Q: The target is a CerR family C-terminal domain-containing protein from Proteus.

Target sequence: MILREQLEPTENYELIYHNLIEPFHLRLSHLIELIDKKSDTLTTTIRAHAVIGQILGFVIARKAFLLRIDKQEMTSQLLDKIAQEISQLSVNALLTINQ

Starting minibinder: DEEVEEEVEEAIEEAEEEIEEAEEEEEEEEEERVERSELIGAIVTAAIDRVLPRVKKSGERGVVVMLLSFFLPQFFRLVARL

Computed backbone of the complex, before any changes:
């Protein structure tokens, strides 16, 4: 069940990467640079990638998360809760690193 | 600084209106869902791009936090529907 997700990238992934993920990654990197003006580009990119990665982790491992909380589907209410928690976690981490 | 914050708030509000209009259309096919997510993603990134030069000049952390707090939940919602 957990491994029944398609684990292989599809041609749709390359389009989603270039049209959605990469544009967000670039803007996220710029915003992080504004918070931490002393880090080099590699550090900023790694931080942006980590934030993106935790967001994508909920999509890739969706079924594992649902099993962990004993739910059958991602309701709109659950999605809003996850979005809020990821945002708070990410923003607080970025602010703390630069204090 | 308050002028930049007001501009960012205005850009966010306009983006949220455009996103709401885009989400009102029901799309049932997987290809249509991807296209909708890409459209909404373009709205979000365009809002960031509109204000980023002014935000870079001001250096206000509170404004950057405001942008992140809009940006990250929107990105999650976009990828979660795929």
């Amino acid at each position: 069940m957990i491994l029944r997700e398609q684990l292989e990238p599809t041609e749709n992934y390359e389009l989603i990467y270039h049209n959605l993920i990469e544009p967000f990654h670039l803007r996220l990197s710029h915003l992080i640079e504004l918070i931490d003006k002393k880090s080099d580009t590699l550090t900023t990119t790694i931080r942006a990638h980590a934030v993106i990665g935790q967001i994508l982790g909920f999509v890739i491992a969706r079924k594992a998360f649902l099993l962990r909380i004993d739910k059958q589907e991602m309701t709109s209410q659950l999605l809003d809760k996850i979005a809020q928690e990821i945002s708070q976690l990410s923003v607080n981490a970025l602010l703390t690193i630069n204090q | 600084d308050e002028e930049v914050e007001e501009e960012v708030e205005e850009a966010i509000e306009e983006a949220e209106e455009e996103i709401e209009e885009a989400e009102e259309e029901e799309e049932e096919e997987e290809e249509e869902r991807v296209e909708r997510s890409e459209l909404i993603g373009a709205i979000v990134t365009a809002a960031i791009d509109r204000v980023l030069p002014r935000v870079k000049k001001s250096g206000e952390r509170g404004v950057v936090v405001m942008l992140l707090s809009f940006f990250l939940p929107q990105f999650f919602r976009l990828v979660a529907r795929l």

A: All structures and binding outcomes here are computed, not measured.

Q: Is this binder improved by p.Val65Ile + p.Leu72Met?

A: It appears not; predicted binding is far worse, so the starting design remains the parent, the best so far. In the binder's third helix, Val65 rests on target Val91 and Leu95, and Leu72 on target Leu28, Val51 and Ser87. Both swaps keep hydrophobic character but alter shape, and the variant finds no reliable binding position. Neither can be blamed individually.

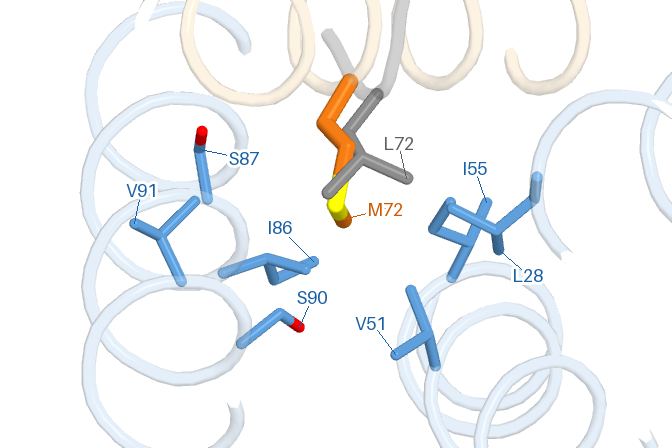
The p.Leu72Met swap near target Leu28, Val51 and Ser87, with the old side chain gray, the new one orange and target residues blue. Throughout, dashed lines are the polar contacts of just the one model drawn; some don't hold up in repeat predictions, and the text doesn't count them.

Q: Does the p.Phe71Tyr variant outperform the parent at binding?

A: No, they are predicted to perform alike, and the parent stays. Binder Phe71, also in the third helix, lies against target Phe24, Arg27 and Leu28. Tyrosine keeps Phe24 and Arg27 but leaves Leu28, and the added hydroxyl brings no evident benefit.

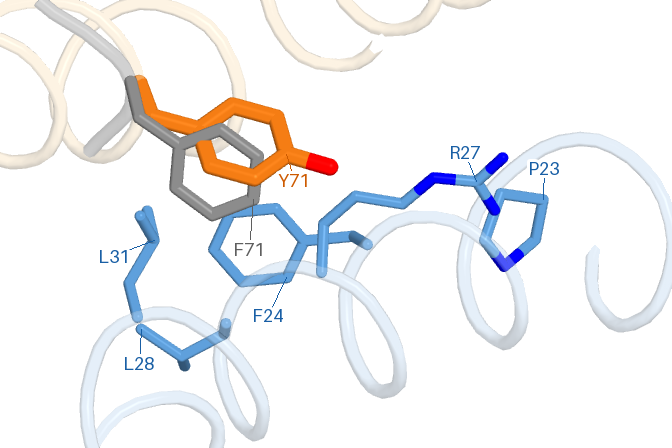
The p.Phe71Tyr swap beside target Phe24, Arg27 and Leu28.

Q: Does p.Val79Ala improve complementarity with the target?

A: No, computed binding worsens, and the swap is dropped. Near the end of the third helix, binder Val79 fits against target Leu56 and Val59. Alanine only grazes these and target Ile55, so its methyl group is probably too small to cover this hydrophobic patch.

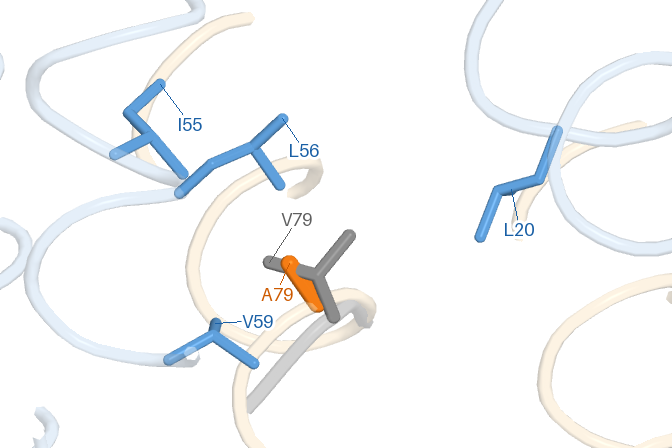
The p.Val79Ala swap facing target Ile55, Leu56 and Val59.

Q: Is the binder improved by p.Val64Leu + p.Val79Tyr?

A: It appears not; predicted binding falls sharply, and both swaps are discarded. Binder Val64, early in the third helix, meets target Leu31, Leu34 and Ile35, while binder Val79 covers target Leu56 and Val59. With both enlarged, no convincing complex forms. Crowding is plausible, but either swap could be responsible.

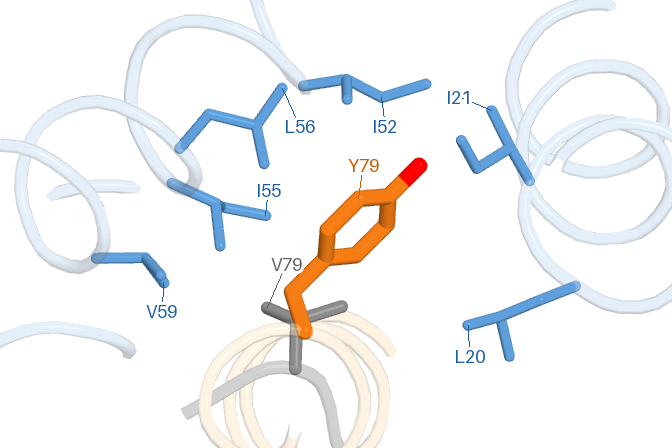
The p.Val79Tyr swap near target Ile55, Leu56 and Val59.

Q: Does the p.Leu72Phe variant outperform the parent?

A: No, it is predicted to underperform by a wide margin, so leucine stays. The ring keeps leucine's partners, target Leu28, Val51 and Ser87, and adds target Ser90 and Val91. However, binder Thr45, Val65 and Val79 lose touch with target Phe24, Val91 and Leu56, respectively. The extra bulk may wedge the surfaces apart.

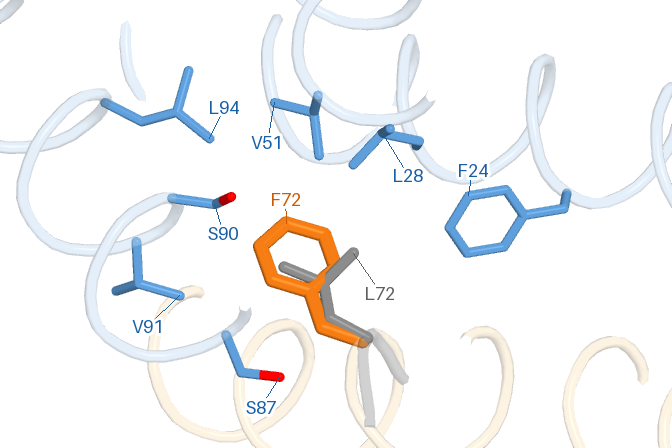
The p.Leu72Phe swap among target Leu28, Val51, Ser87, Ser90 and Val91.

Q: Does p.Phe71Leu + p.Leu78Ile improve complementarity at the interface?

A: Yes, predicted binding improves, and this variant becomes the parent. Binder Leu71 retains target Phe24 and Leu28 but gives up target Arg27. Further along the helix, binder Ile78 touches target Leu20 and Phe24, as leucine does. Binder Glu38 also loses its hydrogen bond to target Asn19. The new shapes may fit better around target Phe24, but the contacts don't explain the gain, and neither swap alone can take credit.

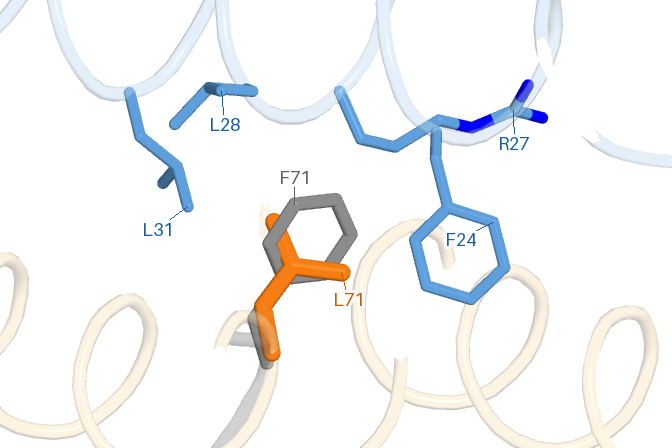
The p.Phe71Leu swap beside target Phe24, Arg27 and Leu28.

Q: Is the binder improved by p.Phe75Glu + p.Leu82Phe?

A: It appears not; modelled binding is far worse, and the pair is rejected. Binder Phe75, in the third helix, nestles among target Phe24, Ile52 and Ile55, while the binder's terminal Leu82 touches target Ile2. The variant has no dependable placement. Burying a charge among hydrophobic residues is a likely cost, though its effect isn't separated from the other swap's.

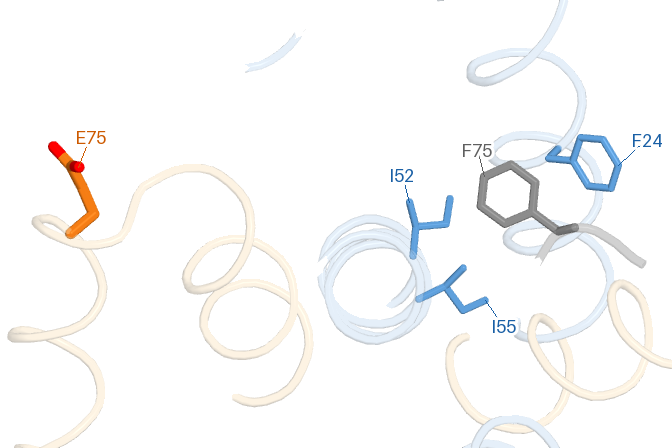
The p.Phe75Glu variant overlaid on the parent's pose, near target Phe24, Ile52 and Ile55.

Q: Does the p.Asp49Ser variant bind better than the parent?

A: No, the predictions are about level, so aspartate stays. Binder Asp49, in the second helix, forms a salt bridge with target Arg27. Serine makes a hydrogen bond to the same arginine, which suggests that a neutral polar partner is enough.

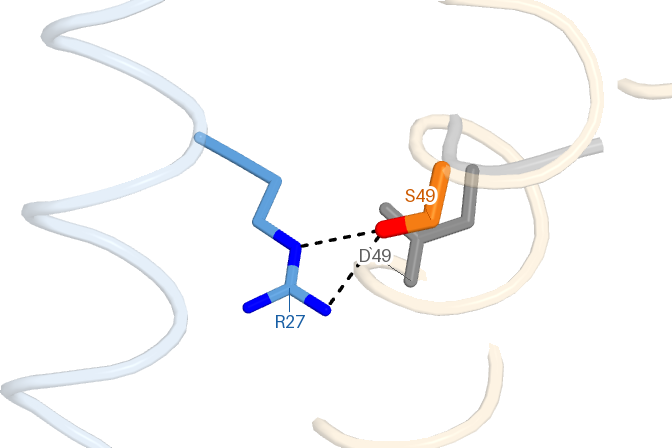
The p.Asp49Ser swap beside target Arg27.

Q: Does p.Leu72Asn improve the fit to the target?

A: No, predicted binding is much worse, and the parent stands. Leucine's contacts with target Leu28, Val51 and Ser87 give way to a complex that cannot be placed reliably. Asparagine is similar in size but polar. Together with the phenylalanine result, this suggests the site needs both hydrophobic character and the right shape.

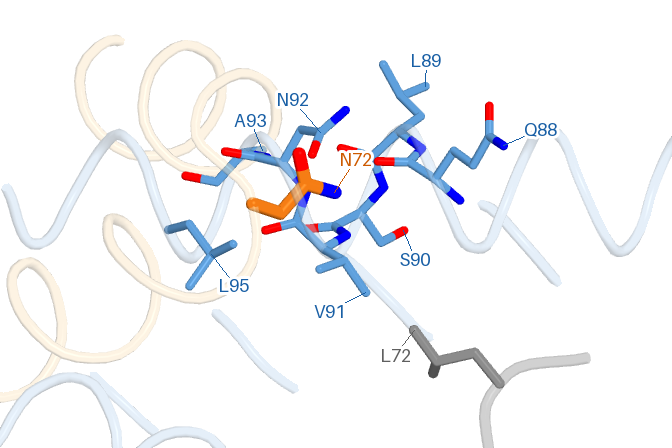
The p.Leu72Asn variant overlaid on the parent's pose, with target Gln88, Ser90 and Val91.

Q: Is the binder improved by p.Arg61Leu?

A: It appears not; predicted binding is essentially unchanged, and arginine stays. Near the start of the third helix, binder Arg61 leans on target Leu95 and hydrogen-bonds to its backbone. Leucine keeps only the packing, so that bond seems dispensable.

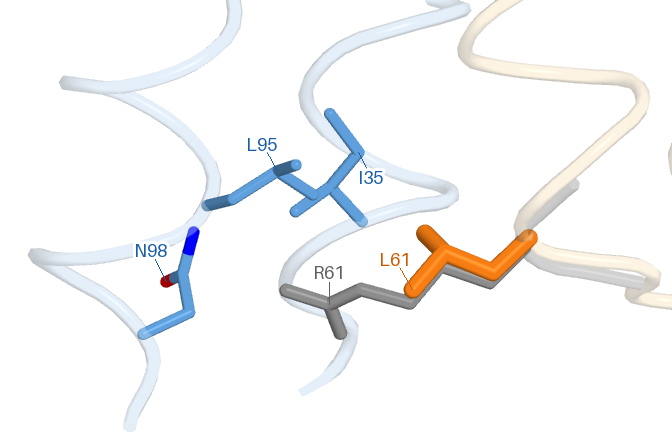
The p.Arg61Leu swap near target Ile35, Leu95 and Asn98.

Q: Does the p.Ala80Leu variant outperform the parent?

A: No, they perform alike in the prediction, so alanine is kept. Binder residue 80 hydrogen-bonds to target Arg62 through its backbone either way. Leucine adds packing against target Ile55, Leu79, Ile82 and Ala83, but binder Phe75 loses target Ile55 and binder Phe76 shifts away from target Leu79. Contacts seem to be redistributed without net benefit.

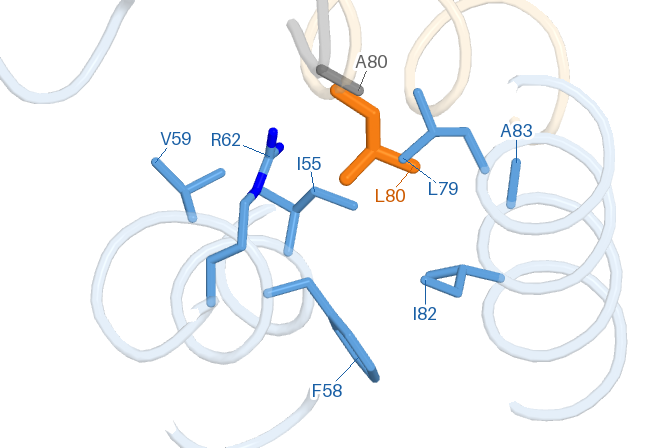
The p.Ala80Leu swap among target Ile55, Arg62, Leu79, Ile82 and Ala83.

Q: Does p.Glu38Asn improve complementarity?

A: No, computed binding is about the same, and the swap is set aside. In the parent's second helix, Glu38 rests against target Asn19 without a hydrogen bond. Asparagine does likewise, so the negative charge appears to matter little.

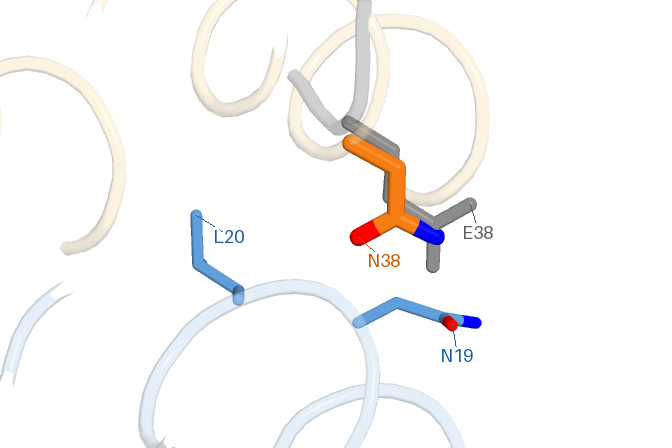
The p.Glu38Asn swap near target Asn19 and Leu20.

Q: Is the binder improved by p.Arg61Trp?

A: It appears not; predicted binding worsens, and the parent is retained. Tryptophan loses the hydrogen bond to the backbone of target Leu95 and spreads across target Ile35, Leu95, Asn98 and Gln99. Leucine loses that bond without penalty, so the large, rigid ring is the likelier problem.

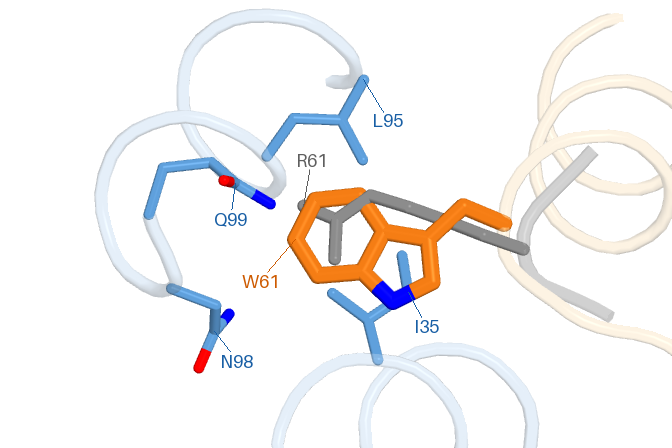
The p.Arg61Trp swap among target Ile35, Leu95, Asn98 and Gln99.

Q: Does the p.Arg61Leu + p.Phe76Leu variant outperform the parent?

A: No, they are expected to bind similarly, and neither swap is kept. Binder Leu61 lacks arginine's hydrogen bond but touches target Ile35 as well as Leu95. At binder position 76, leucine keeps target Ile55, Leu79, Ile82 and Ala83 while losing Phe58 and Ile86. Since p.Arg61Leu alone is neutral, this pocket seems to accept a smaller hydrophobic residue.

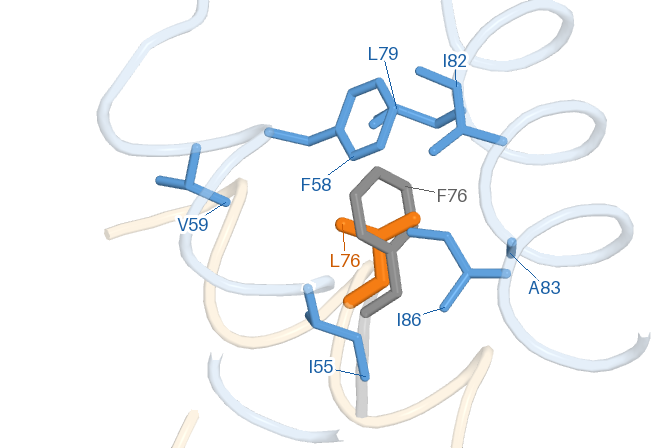
The p.Phe76Leu swap among target Ile55, Phe58, Leu79, Ile82, Ala83 and Ile86.

Q: Does p.Ile48Phe improve complementarity with the target?

A: No, predicted binding worsens greatly, so isoleucine stays. Binder Ile48, in the second helix, lies against target Arg27. Phenylalanine also reaches target Phe24 and Leu31, but binder Val44 and Thr45 both lose target Phe24, and binder Arg33 and Val34 make new contacts. The ring probably pushes this helix out of position.

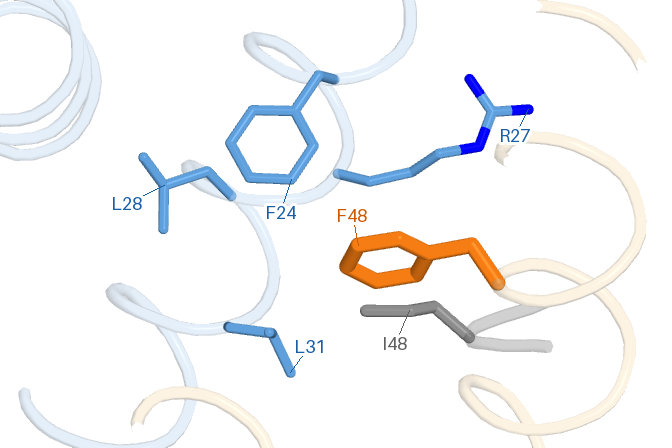
The p.Ile48Phe swap beside target Phe24, Arg27 and Leu31.

Q: Is the binder improved by p.Leu71Ile?

A: It appears not; the prediction hardly moves, and leucine stays. Isoleucine holds on to target Phe24 but loses target Leu28. Tyrosine also gives up that contact without penalty, so this position seems fairly tolerant of shape.

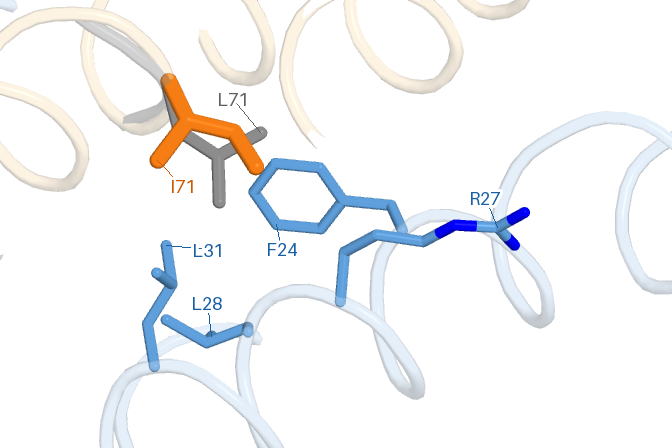
The p.Leu71Ile swap beside target Phe24 and Leu28.

Q: Does the p.Glu38Ile variant outperform the parent?

A: Yes, it is predicted to outperform, and it becomes the parent. Like glutamate, isoleucine lies against target Asn19, so the contacts alone don't explain the gain. Removing the charge with asparagine makes no difference, which suggests that a hydrophobic side chain is what helps, perhaps because target Leu15 is close by.

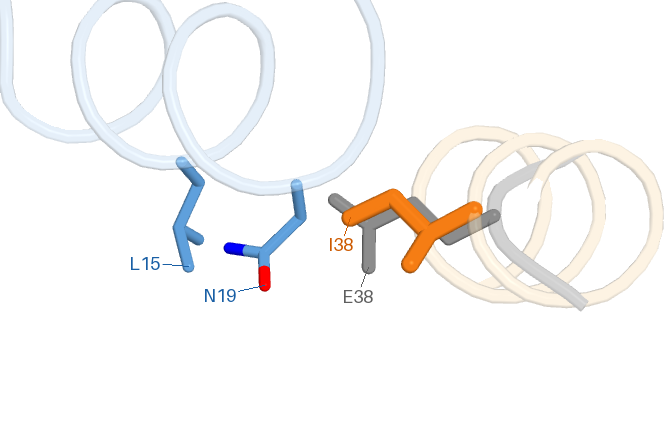
The p.Glu38Ile swap near target Leu15 and Asn19.

Q: Does p.Leu68Met improve complementarity at the interface?

A: Yes, modelled binding improves, and the swap is carried forward. Binder Leu68, in the third helix, touches target Leu31 and Val91. Methionine keeps Val91 and trades Leu31 for target Ser87 and Gln88, while binder Leu71 gains target Arg27. The flexible, unbranched side chain may let this stretch settle more comfortably.

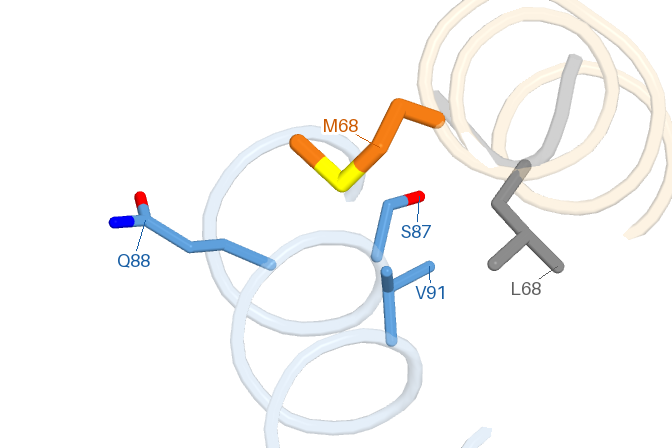
The p.Leu68Met swap near target Ser87, Gln88 and Val91, with the old binder overlaid on the new pose.

Q: Is the binder improved by p.Pro73Ala?

A: It appears not; predicted binding is about the same, and proline stays. Binder Pro73 only brushes target Ala83 and Ser87, whereas alanine settles against Ala83. Binder Met68 moves from target Val91 toward Ile32, Ile35 and Leu94. Alanine generally suits a helix better than proline, but no advantage shows here.

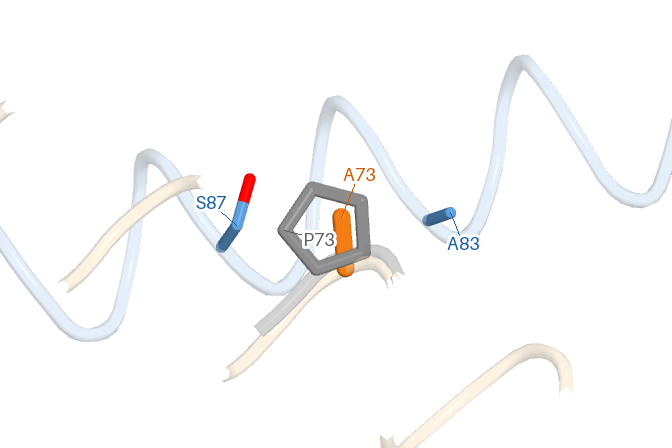
The p.Pro73Ala swap beside target Ala83 and Ser87.

Q: Which design is best overall?

A: The one carrying p.Glu38Ile + p.Leu68Met + p.Phe71Leu + p.Leu78Ile. It is predicted to bind far better than the start, with a confidently modelled interface.

Final sequence: DEEVEEEVEEAIEEAEEEIEEAEEEEEEEEEERVERSILIGAIVTAAIDRVLPRVKKSGERGVVVMLMSFLLPQFFRIVARL

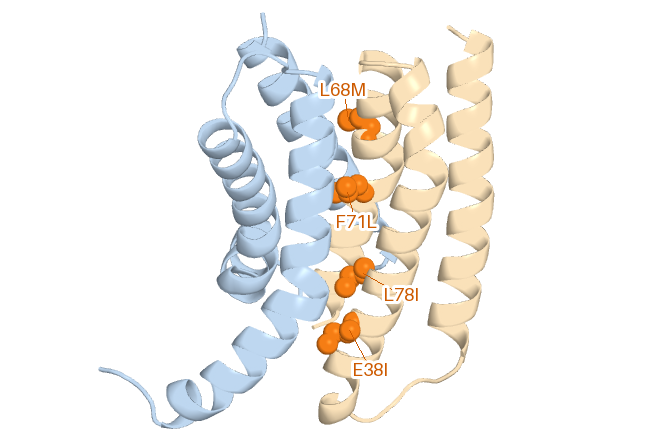
The final complex, with the target pale blue, the binder pale orange and the changed side chains as orange spheres.

Q: What does this target want from a binder?

A: The predictions favor a closely fitted hydrophobic face on the binder's third helix. Binder Leu72 belongs against target Val51 and Ser87, Phe75 among target Phe24, Ile52 and Ile55, and Val79 over target Leu56 and Val59. Binder position 76 takes phenylalanine or leucine near target Ile55 and Ile82. Flexible Met68 is favored beside target Val91, as is the pair Leu71 and Ile78 around target Phe24.

On the binder's second helix, they favor hydrophobic Ile38 beside target Leu15 and Asn19, with Ile48 and a polar residue at 49 against target Arg27.

They disfavor bulky rings at binder positions 48, 61 and 72, asparagine at 72 and alanine at 79. A charge at 75 and enlargement at 64 or 79 are suspect, though seen only in paired swaps. Touching more of the target is not enough: the predictions favor side chains that fill their own site without dislodging their neighbors.